# Reading a minibinder interface on a bacterial ABM domain

The target is a bacterial ABM domain-containing protein: MITVIWDTWLKPGAEQEGLRLTRQVWSDMRSFEGYVSHQIFIDKDAPGHIIALAHWRSRADADAVREKYKDSDTVRRLTPLLARPRERWVTCEDQAT

The starting design is a minibinder of 63 residues: VRPGETREERRRRKIAILVALSQVDARLVIEYRALKAAGGSEEDLEFLRERRRFVRQEMADVF

Computed backbone of the complex, before any changes:
């Protein structure tokens, strides 16, 4: 299992629509192969700052979905609402004792 | 708050904690789905739902 982190910063005034579209993105992810779950967090100090955590069975599954979904209508509508390009990084669970 | 920690360092630390907790929750999701598919009792399913509620509350307290 791997965890993908998406760091989203929305333009002032776009917070409601940006959050709606972000929720739509992660609702759509449920139908893709390897999907486990997701969580969305809104930064208490910056309402236009959204952290999305997504869990996938493998990195290959997560990377394949990114390539398939990048040209979706939802991403197209979300893109102009972004104050900056979204950041993405991939983590795996630490094998701590 | 840790001494000498910048605002960005604090934010990265909170995100790391959220990631760790979210991985615990995701394992509970996998366990819940497997138990439900195997015909697990409502008592056992509710136990997993209770564990998920606890973990999700911990995440809400972080960020």

The site is a face of the target's β-sheet together with its bordering loops. Target residues Ile5, Phe41, Ile51 and Leu53 form a hydrophobic patch, with polar residues such as Thr3, Gln39, Asp43 and His55 around it. The starting binder lays helix 1 across this surface, while its Met59 in helix 2 and its C-terminal Phe63 sit against target Phe41.

Every structure here is a computed model, and every binding outcome is judged from those models, with nothing measured. Each trial mutates the parent sequence, meaning the best design so far, and is compared with it.

## The sheet from His55 to His49

Binder Ser22, in helix 1, faces the sheet. What happens with S22H?

Result: Predicted binding is much weaker. The serine hydrogen-bonds to target His55, whereas the histidine variant cannot be placed reliably on the target. A ring may be too bulky for this spot, though without a dependable model that remains an inference. Ser22 stays.

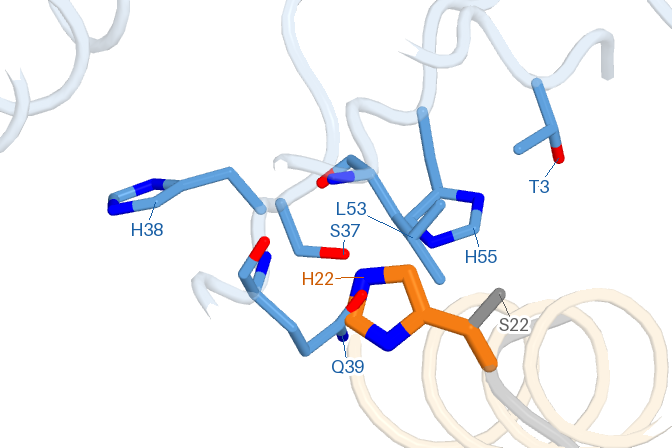
S22H laid onto the parent's pose near target Leu53 and His55, with the old side chain gray, the new one orange and target residues blue. In every panel, a dashed line is a polar contact in that particular model; the text follows the consensus of the predictions, so the two can differ.

Earlier in helix 1, R11I exchanges a positive charge for a branched hydrocarbon. How does the binder fare?

Result: Predicted binding is improved. The arginine's salt bridge with target Asp43 gives way to isoleucine resting against target His49. Exposed salt bridges compete with water, so a compact nonpolar contact may be worth more here. R11I joins the parent sequence.

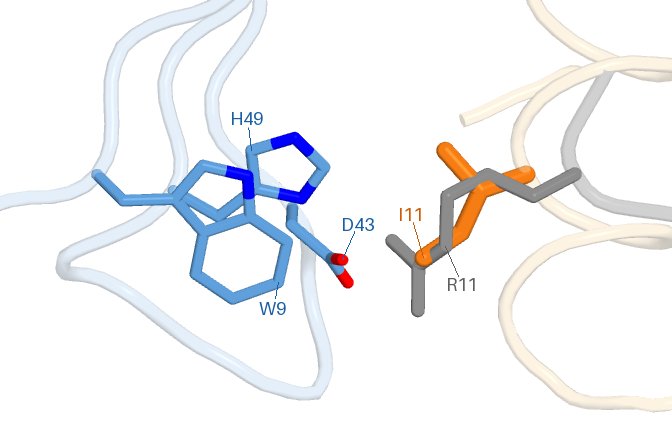
R11I beside target Trp9, Asp43 and His49.

What does a similar exchange, R56L, do in the binder's helix 2?

Result: Predicted binding is essentially unchanged. Arg56 only grazes target Gln39, and leucine finds no lasting partner, so little appears to be lost or gained. The parent sequence keeps its arginine.

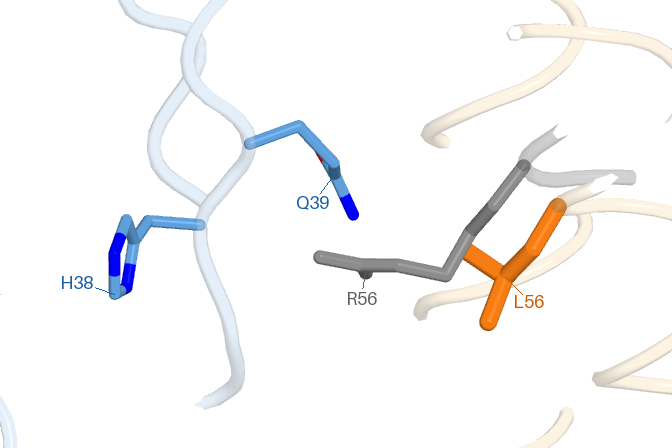
R56L near target His38 and Gln39.

Back at binder position 11, what follows when I11F introduces an aromatic ring?

Result: The mutation reduces predicted binding. Phenylalanine keeps the isoleucine's contact with target His49 and also reaches target Ile51, so the contacts alone do not explain the loss. The broad ring may fit less comfortably than the branched side chain, and Ile11 is retained.

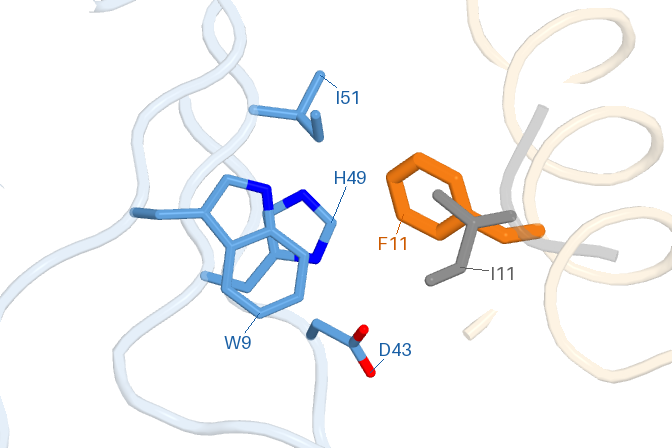
I11F among target Trp9, Asp43, His49 and Ile51.

## The polar borders at Thr3 and Asp45

Q23N shortens an amide side chain in the binder's helix 1 by one carbon. Does the length matter?

Result: Predicted binding stays about the same. Like glutamine, asparagine hydrogen-bonds to target Thr3 and lies against target Met1 and Glu93. Either amide seems able to do the job, and Gln23 remains.

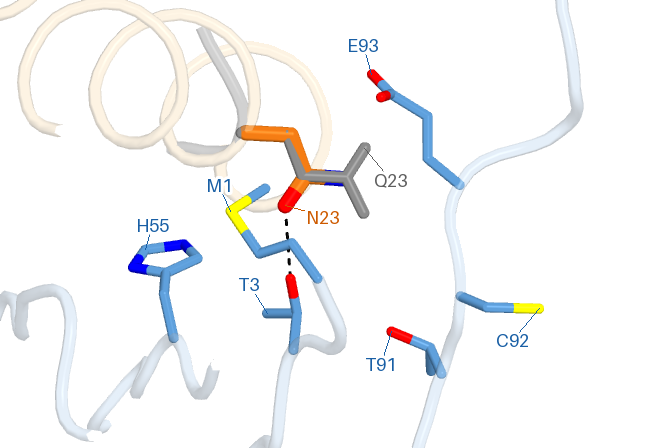
Q23N with target Met1, Thr3 and Glu93.

R10Y puts a tyrosine in helix 1, next to binder Ile11. What is the effect?

Result: Predicted binding is weaker. Arg10 brushes target Asp45, while tyrosine makes no consistent contact with the target. That small difference leaves the cause unclear: it could be the missing charge or the added ring. The mutation is dropped.

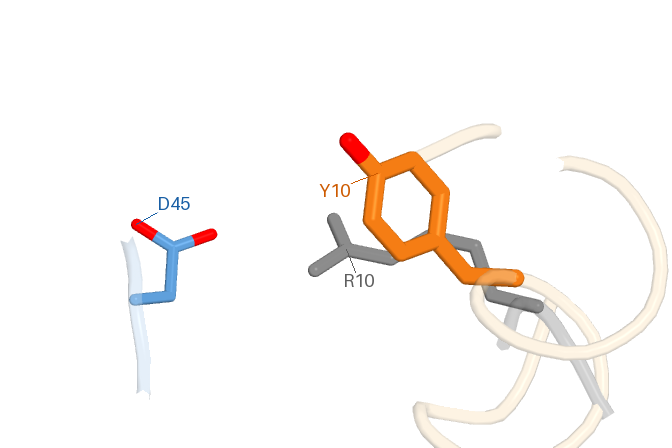
R10Y near target Asp45.

What if binder position 23 keeps roughly its size but turns nonpolar, through Q23L?

Result: This trial reduces predicted binding. Leucine still touches target Glu93 but loses the contact with Met1 and the hydrogen bond to Thr3. Since asparagine preserves both and is tolerated, the position probably needs a hydrogen-bonding group more than a particular length. Gln23 is kept.

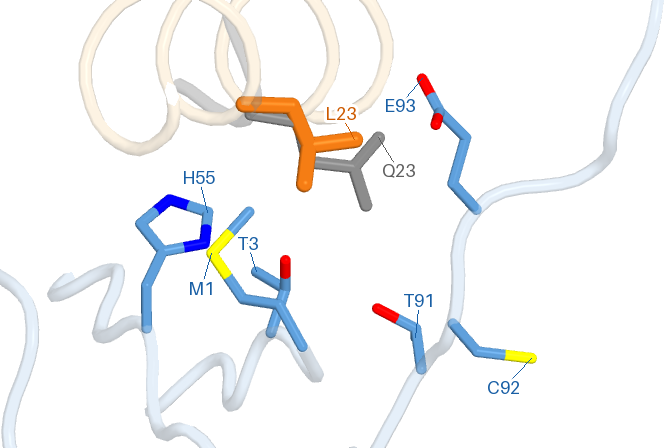
Q23L with target Met1, Thr3 and Glu93.

How does a small, neutral amide do at binder position 10, with R10N?

Result: There is little change in predicted binding. The faint contact with target Asp45 disappears, as does a backbone hydrogen bond between binder Ser22 and target His55. Asparagine removes the charge just as tyrosine does, so charge loss alone is unlikely to explain R10Y. Arg10 stays in the parent sequence.

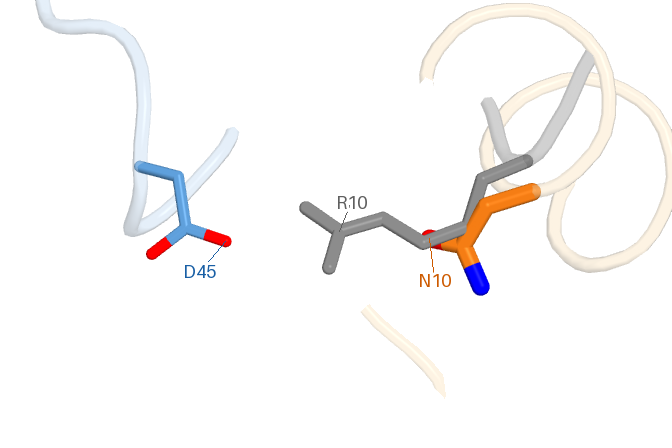
R10N near target Asp45.

## Target Val36 and the binder's C terminus

Farther along the binder's helix 1, I30Q replaces a hydrophobic side chain with a polar one. What comes of it?

Result: Predicted binding is reduced. Both residues touch target Val36, but in the variant binder Gln23 loses its contact with target Glu93. An amide is plausibly a poorer partner for valine's methyl groups, even when it reaches them. Ile30 is retained.

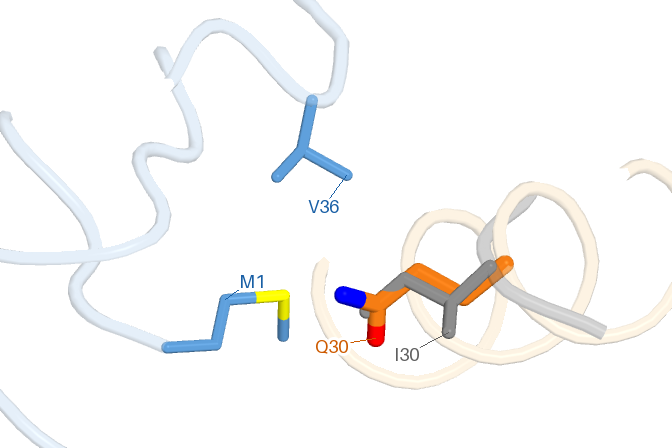
I30Q beside target Met1 and Val36.

The binder's last residue lies in a loop after helix 2. What does F63R do there?

Result: Predicted binding weakens. Phe63 nestles against target Phe41, Ile42, Asp43 and Ile51, whereas arginine settles against none of them, despite the negative charge on Asp43. The ring probably anchors the tail by covering a largely nonpolar surface, and it stays.

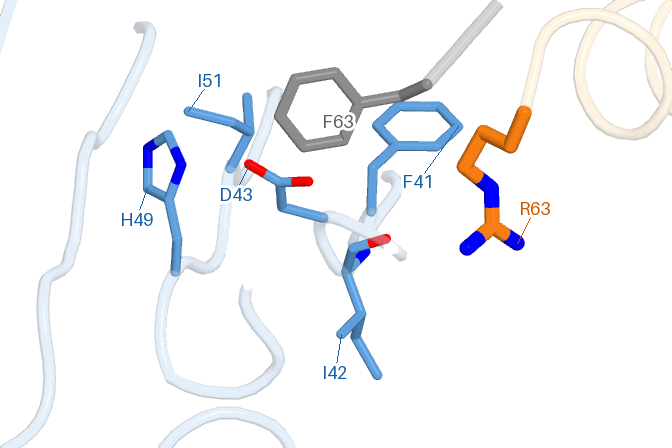
F63R with target Phe41, Ile42, Asp43 and Ile51.

## The middle of helix 1

A26E gives a small binder residue both length and a negative charge. How does the interface respond?

Result: Predicted binding is about unchanged, although the binder shifts. Alanine touches target Met1 and His55. Glutamate touches target Met1 and Ile2 and hydrogen-bonds to Thr3, but comes close to the like charge of Glu93.

Elsewhere, binder Arg7, Leu18 and Asp25 gain contacts with target Trp9, Leu53 and His55, respectively. Binder Val19 leaves target Ile5 and Leu53, and binder Ser22 loses its backbone hydrogen bond to target His55. Gains and losses seem to cancel, and the mutation is not adopted.

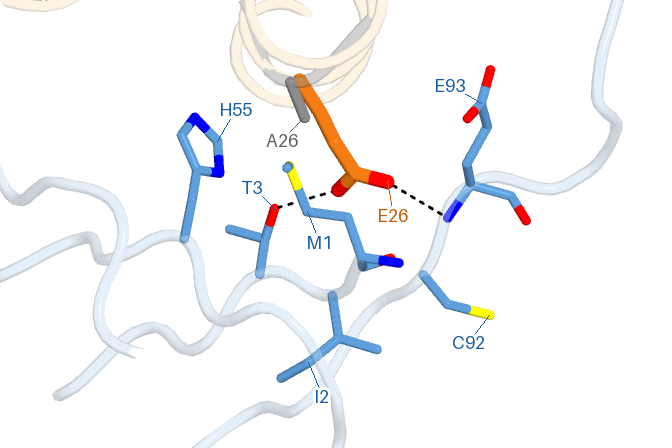
A26E near target Met1, Thr3 and Glu93, with the old binder laid onto the new pose.

L18M swaps one hydrophobic binder side chain for another of similar size. What is the outcome?

Result: Predicted binding is sharply reduced. Both residues lie against target Phe41, so the contacts do not account for the drop. Methionine is more flexible and may fill the space less well than branched leucine. Leu18 remains.

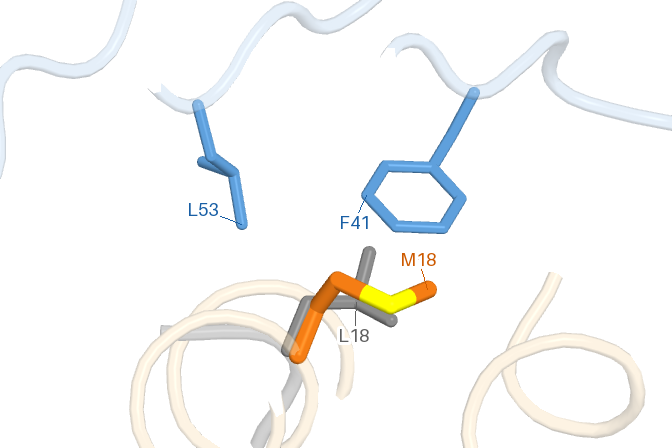
L18M beside target Phe41 and Leu53.

What happens when binder position 26 grows without taking on a charge, as in A26L?

Result: Predicted binding is stronger. Leucine has the same target partners as alanine, Met1 and His55, and probably covers them more fully. Binder Arg7, Ile15 and Leu18 also gain contacts with target Trp9, Trp89 and Leu53, respectively, so the benefit may be spread along the helix.

The gain comes even though binder Val19 leaves target Leu53 and binder Ser22 stops hydrogen-bonding to target His55. This suggests that the trouble with S22H lies more in bulk than in lost hydrogen bonds. A26L is carried forward alongside R11I.

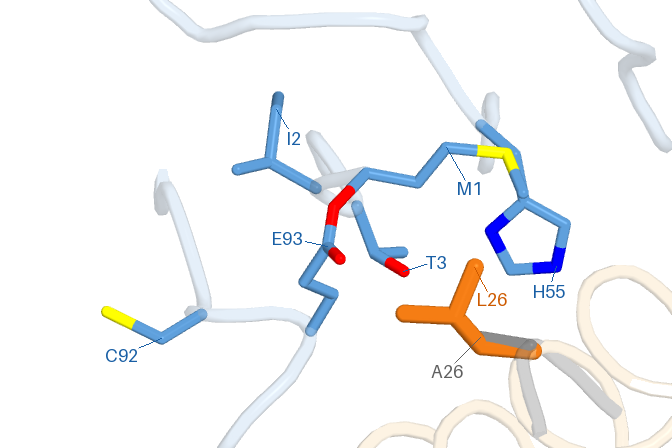
A26L near target Met1 and His55, with the old binder laid onto the new pose.

## The flanks of helix 1

Toward the far end of the binder's helix 1, what does R33L change?

Result: Predicted binding holds about level. Arg33 leans on target Met1 and Val36, while leucine only just reaches Met1. Those peripheral contacts appear to contribute little, and the parent sequence keeps Arg33.

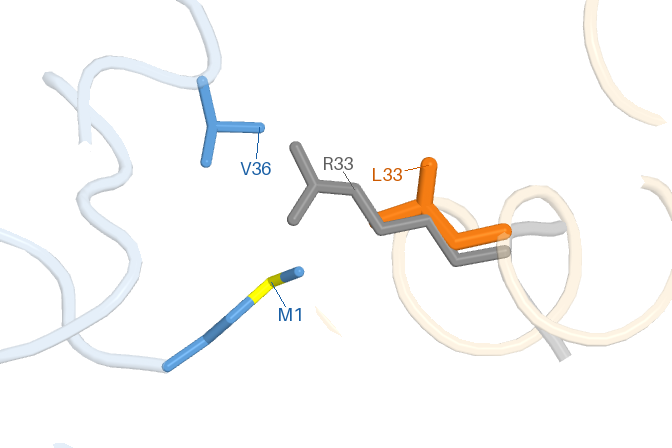
R33L beside target Met1 and Val36.

Near the other end of that helix, E8H removes a negative charge from the binder. Does it make a difference?

Result: The trial leaves predicted binding much as it is. Glu8 forms a salt bridge with target Arg84, and histidine has no persistent target partner. As at position 11, a salt bridge in a model need not be essential. Glu8 stays.

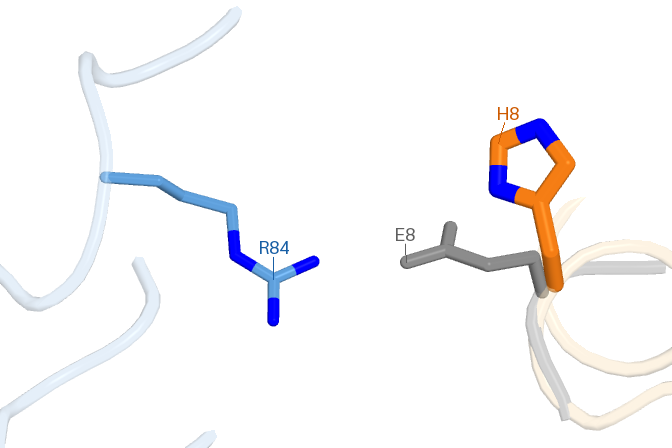
E8H near target Arg84.

## The sheet-facing side of helix 1

L26N places an amide of roughly leucine's shape at binder position 26. How does it compare?

Result: Predicted binding is far weaker. Asparagine keeps the contact with target Met1 but loses His55. Binder Asp25 also loses its hydrogen bond to that histidine, its partner in the current parent sequence, and binder Leu18 and Ile30 part from target Leu53 and Met1, respectively.

New contacts from binder Ile15 to target Ile5, and from binder Gln23 and Arg27 to target Glu93, do not compensate. Of the residues tried here, leucine seems to seat the helix best, probably through its nonpolar bulk, and it is kept.

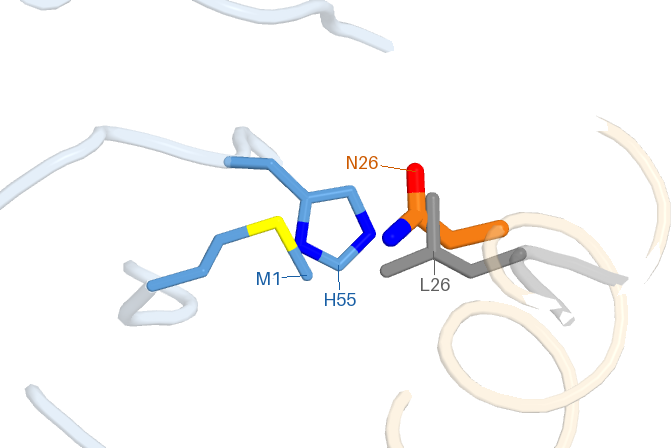
L26N near target Met1 and His55, with the old binder laid onto the new pose.

With Leu26 now in the binder, what does L18M do?

Result: Predicted binding is reduced. Leucine contacts target Phe41 and Leu53. Methionine adds target Ile5 and Ile51, but binder Ile11 loses touch with target His49. Methionine falls short in both backgrounds, which suggests that fit matters more here than reaching extra neighbours. Leu18 stays.

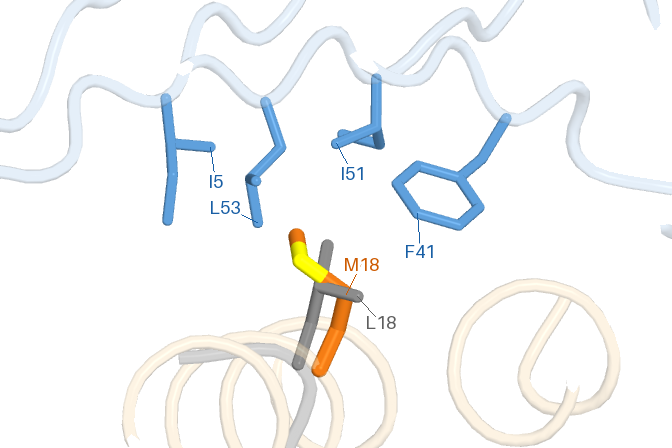
L18M among target Ile5, Phe41, Ile51 and Leu53.

I15K puts a positive charge at a hydrophobic position in the binder's helix 1. What follows?

Result: The mutation improves predicted binding. Isoleucine contacts target Ile51 and Trp89. Lysine gives up Ile51, stays against Trp89 and forms a salt bridge with target Asp7, while binder Met59 gains a contact with target Leu53. Lysine likely suits this mixed surface because its hydrocarbon stem can lie along the ring while its tip meets the acid. I15K enters the parent sequence.

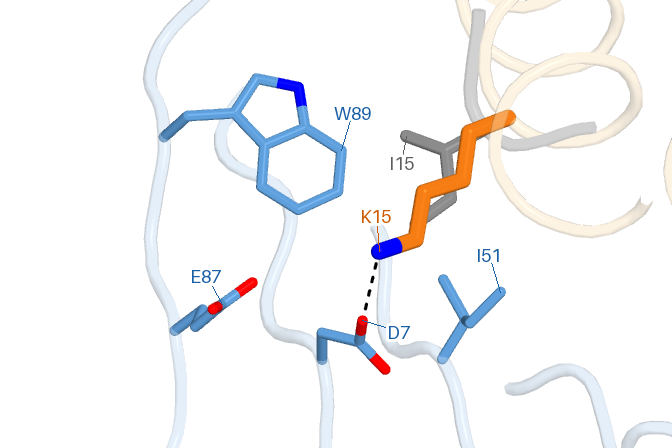
I15K among target Asp7, Ile51, Glu87 and Trp89.

D25Y replaces a short acidic side chain in the same helix with a large aromatic one. How does the binder respond?

Result: Predicted binding is greatly reduced. The aspartate's hydrogen bond to target His55 is lost, and tyrosine rests on target Gln39. Binder Arg7, Arg10 and Val29 lose their packing against target Trp9, Asp45 and Met1, respectively. New contacts, including a salt bridge from binder Lys15 to target Glu87, do not make up for this. The ring may disturb how the whole helix sits, and Asp25 is retained.

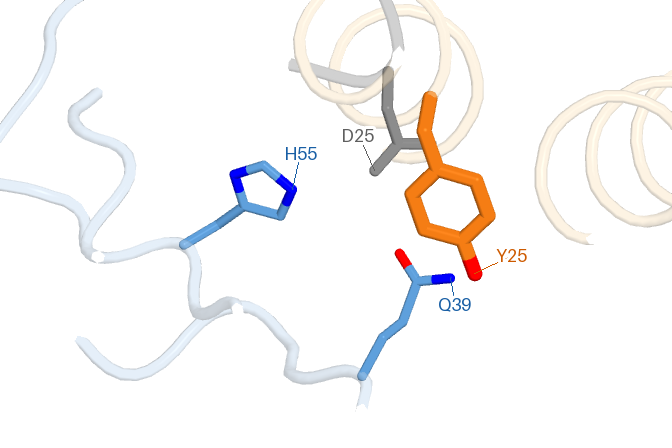
D25Y beside target Gln39 and His55.

## The whole interface

The best design carries R11I, A26L and I15K. Its modelled interface is confident, and its predicted binding is much stronger than that of the starting design.

Its sequence is: VRPGETREERIRRKKAILVALSQVDLRLVIEYRALKAAGGSEEDLEFLRERRRFVRQEMADVF

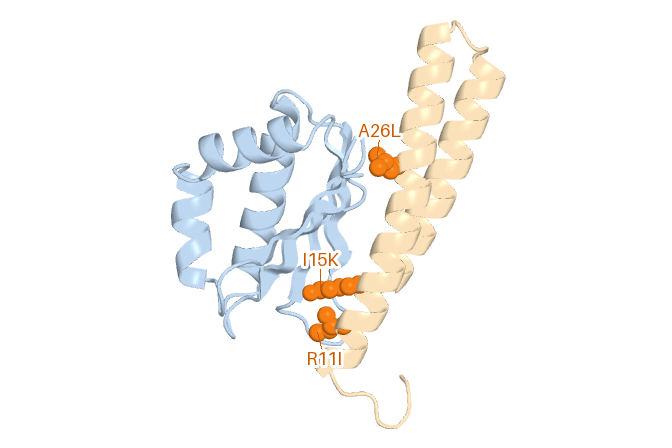
The final complex, with the target pale blue, the binder pale orange and side chains that differ from the start shown as orange spheres.

The predictions favor a binder that covers the sheet with well-fitted nonpolar side chains: Ile11 against target Trp9 and His49, Leu18 against target Phe41 and Leu53, and Leu26 against target Met1 and His55. They also prefer isoleucine to glutamine at binder position 30, and an aromatic Phe63 by target Asp43 and Ile51. Binder Met59 covers target Phe41 and Leu53 too, though no trial tests it.

Around that core, the models favor matched polar partners: binder Lys15 by target Asp7 and Trp89, an amide at binder position 23 for target Thr3, and binder Asp25 for target His55. Binder position 22 appears to need a small residue. Positions 8, 10, 33 and 56 each tolerate a substitution when tested, although binder Arg10 and Arg56 engage the target more closely in the final model.

The changes to avoid, according to the predictions, are rings at binder positions 10, 11, 22 and 25, methionine at 18, leucine at 23, asparagine at 26, glutamine at 30 and arginine at 63.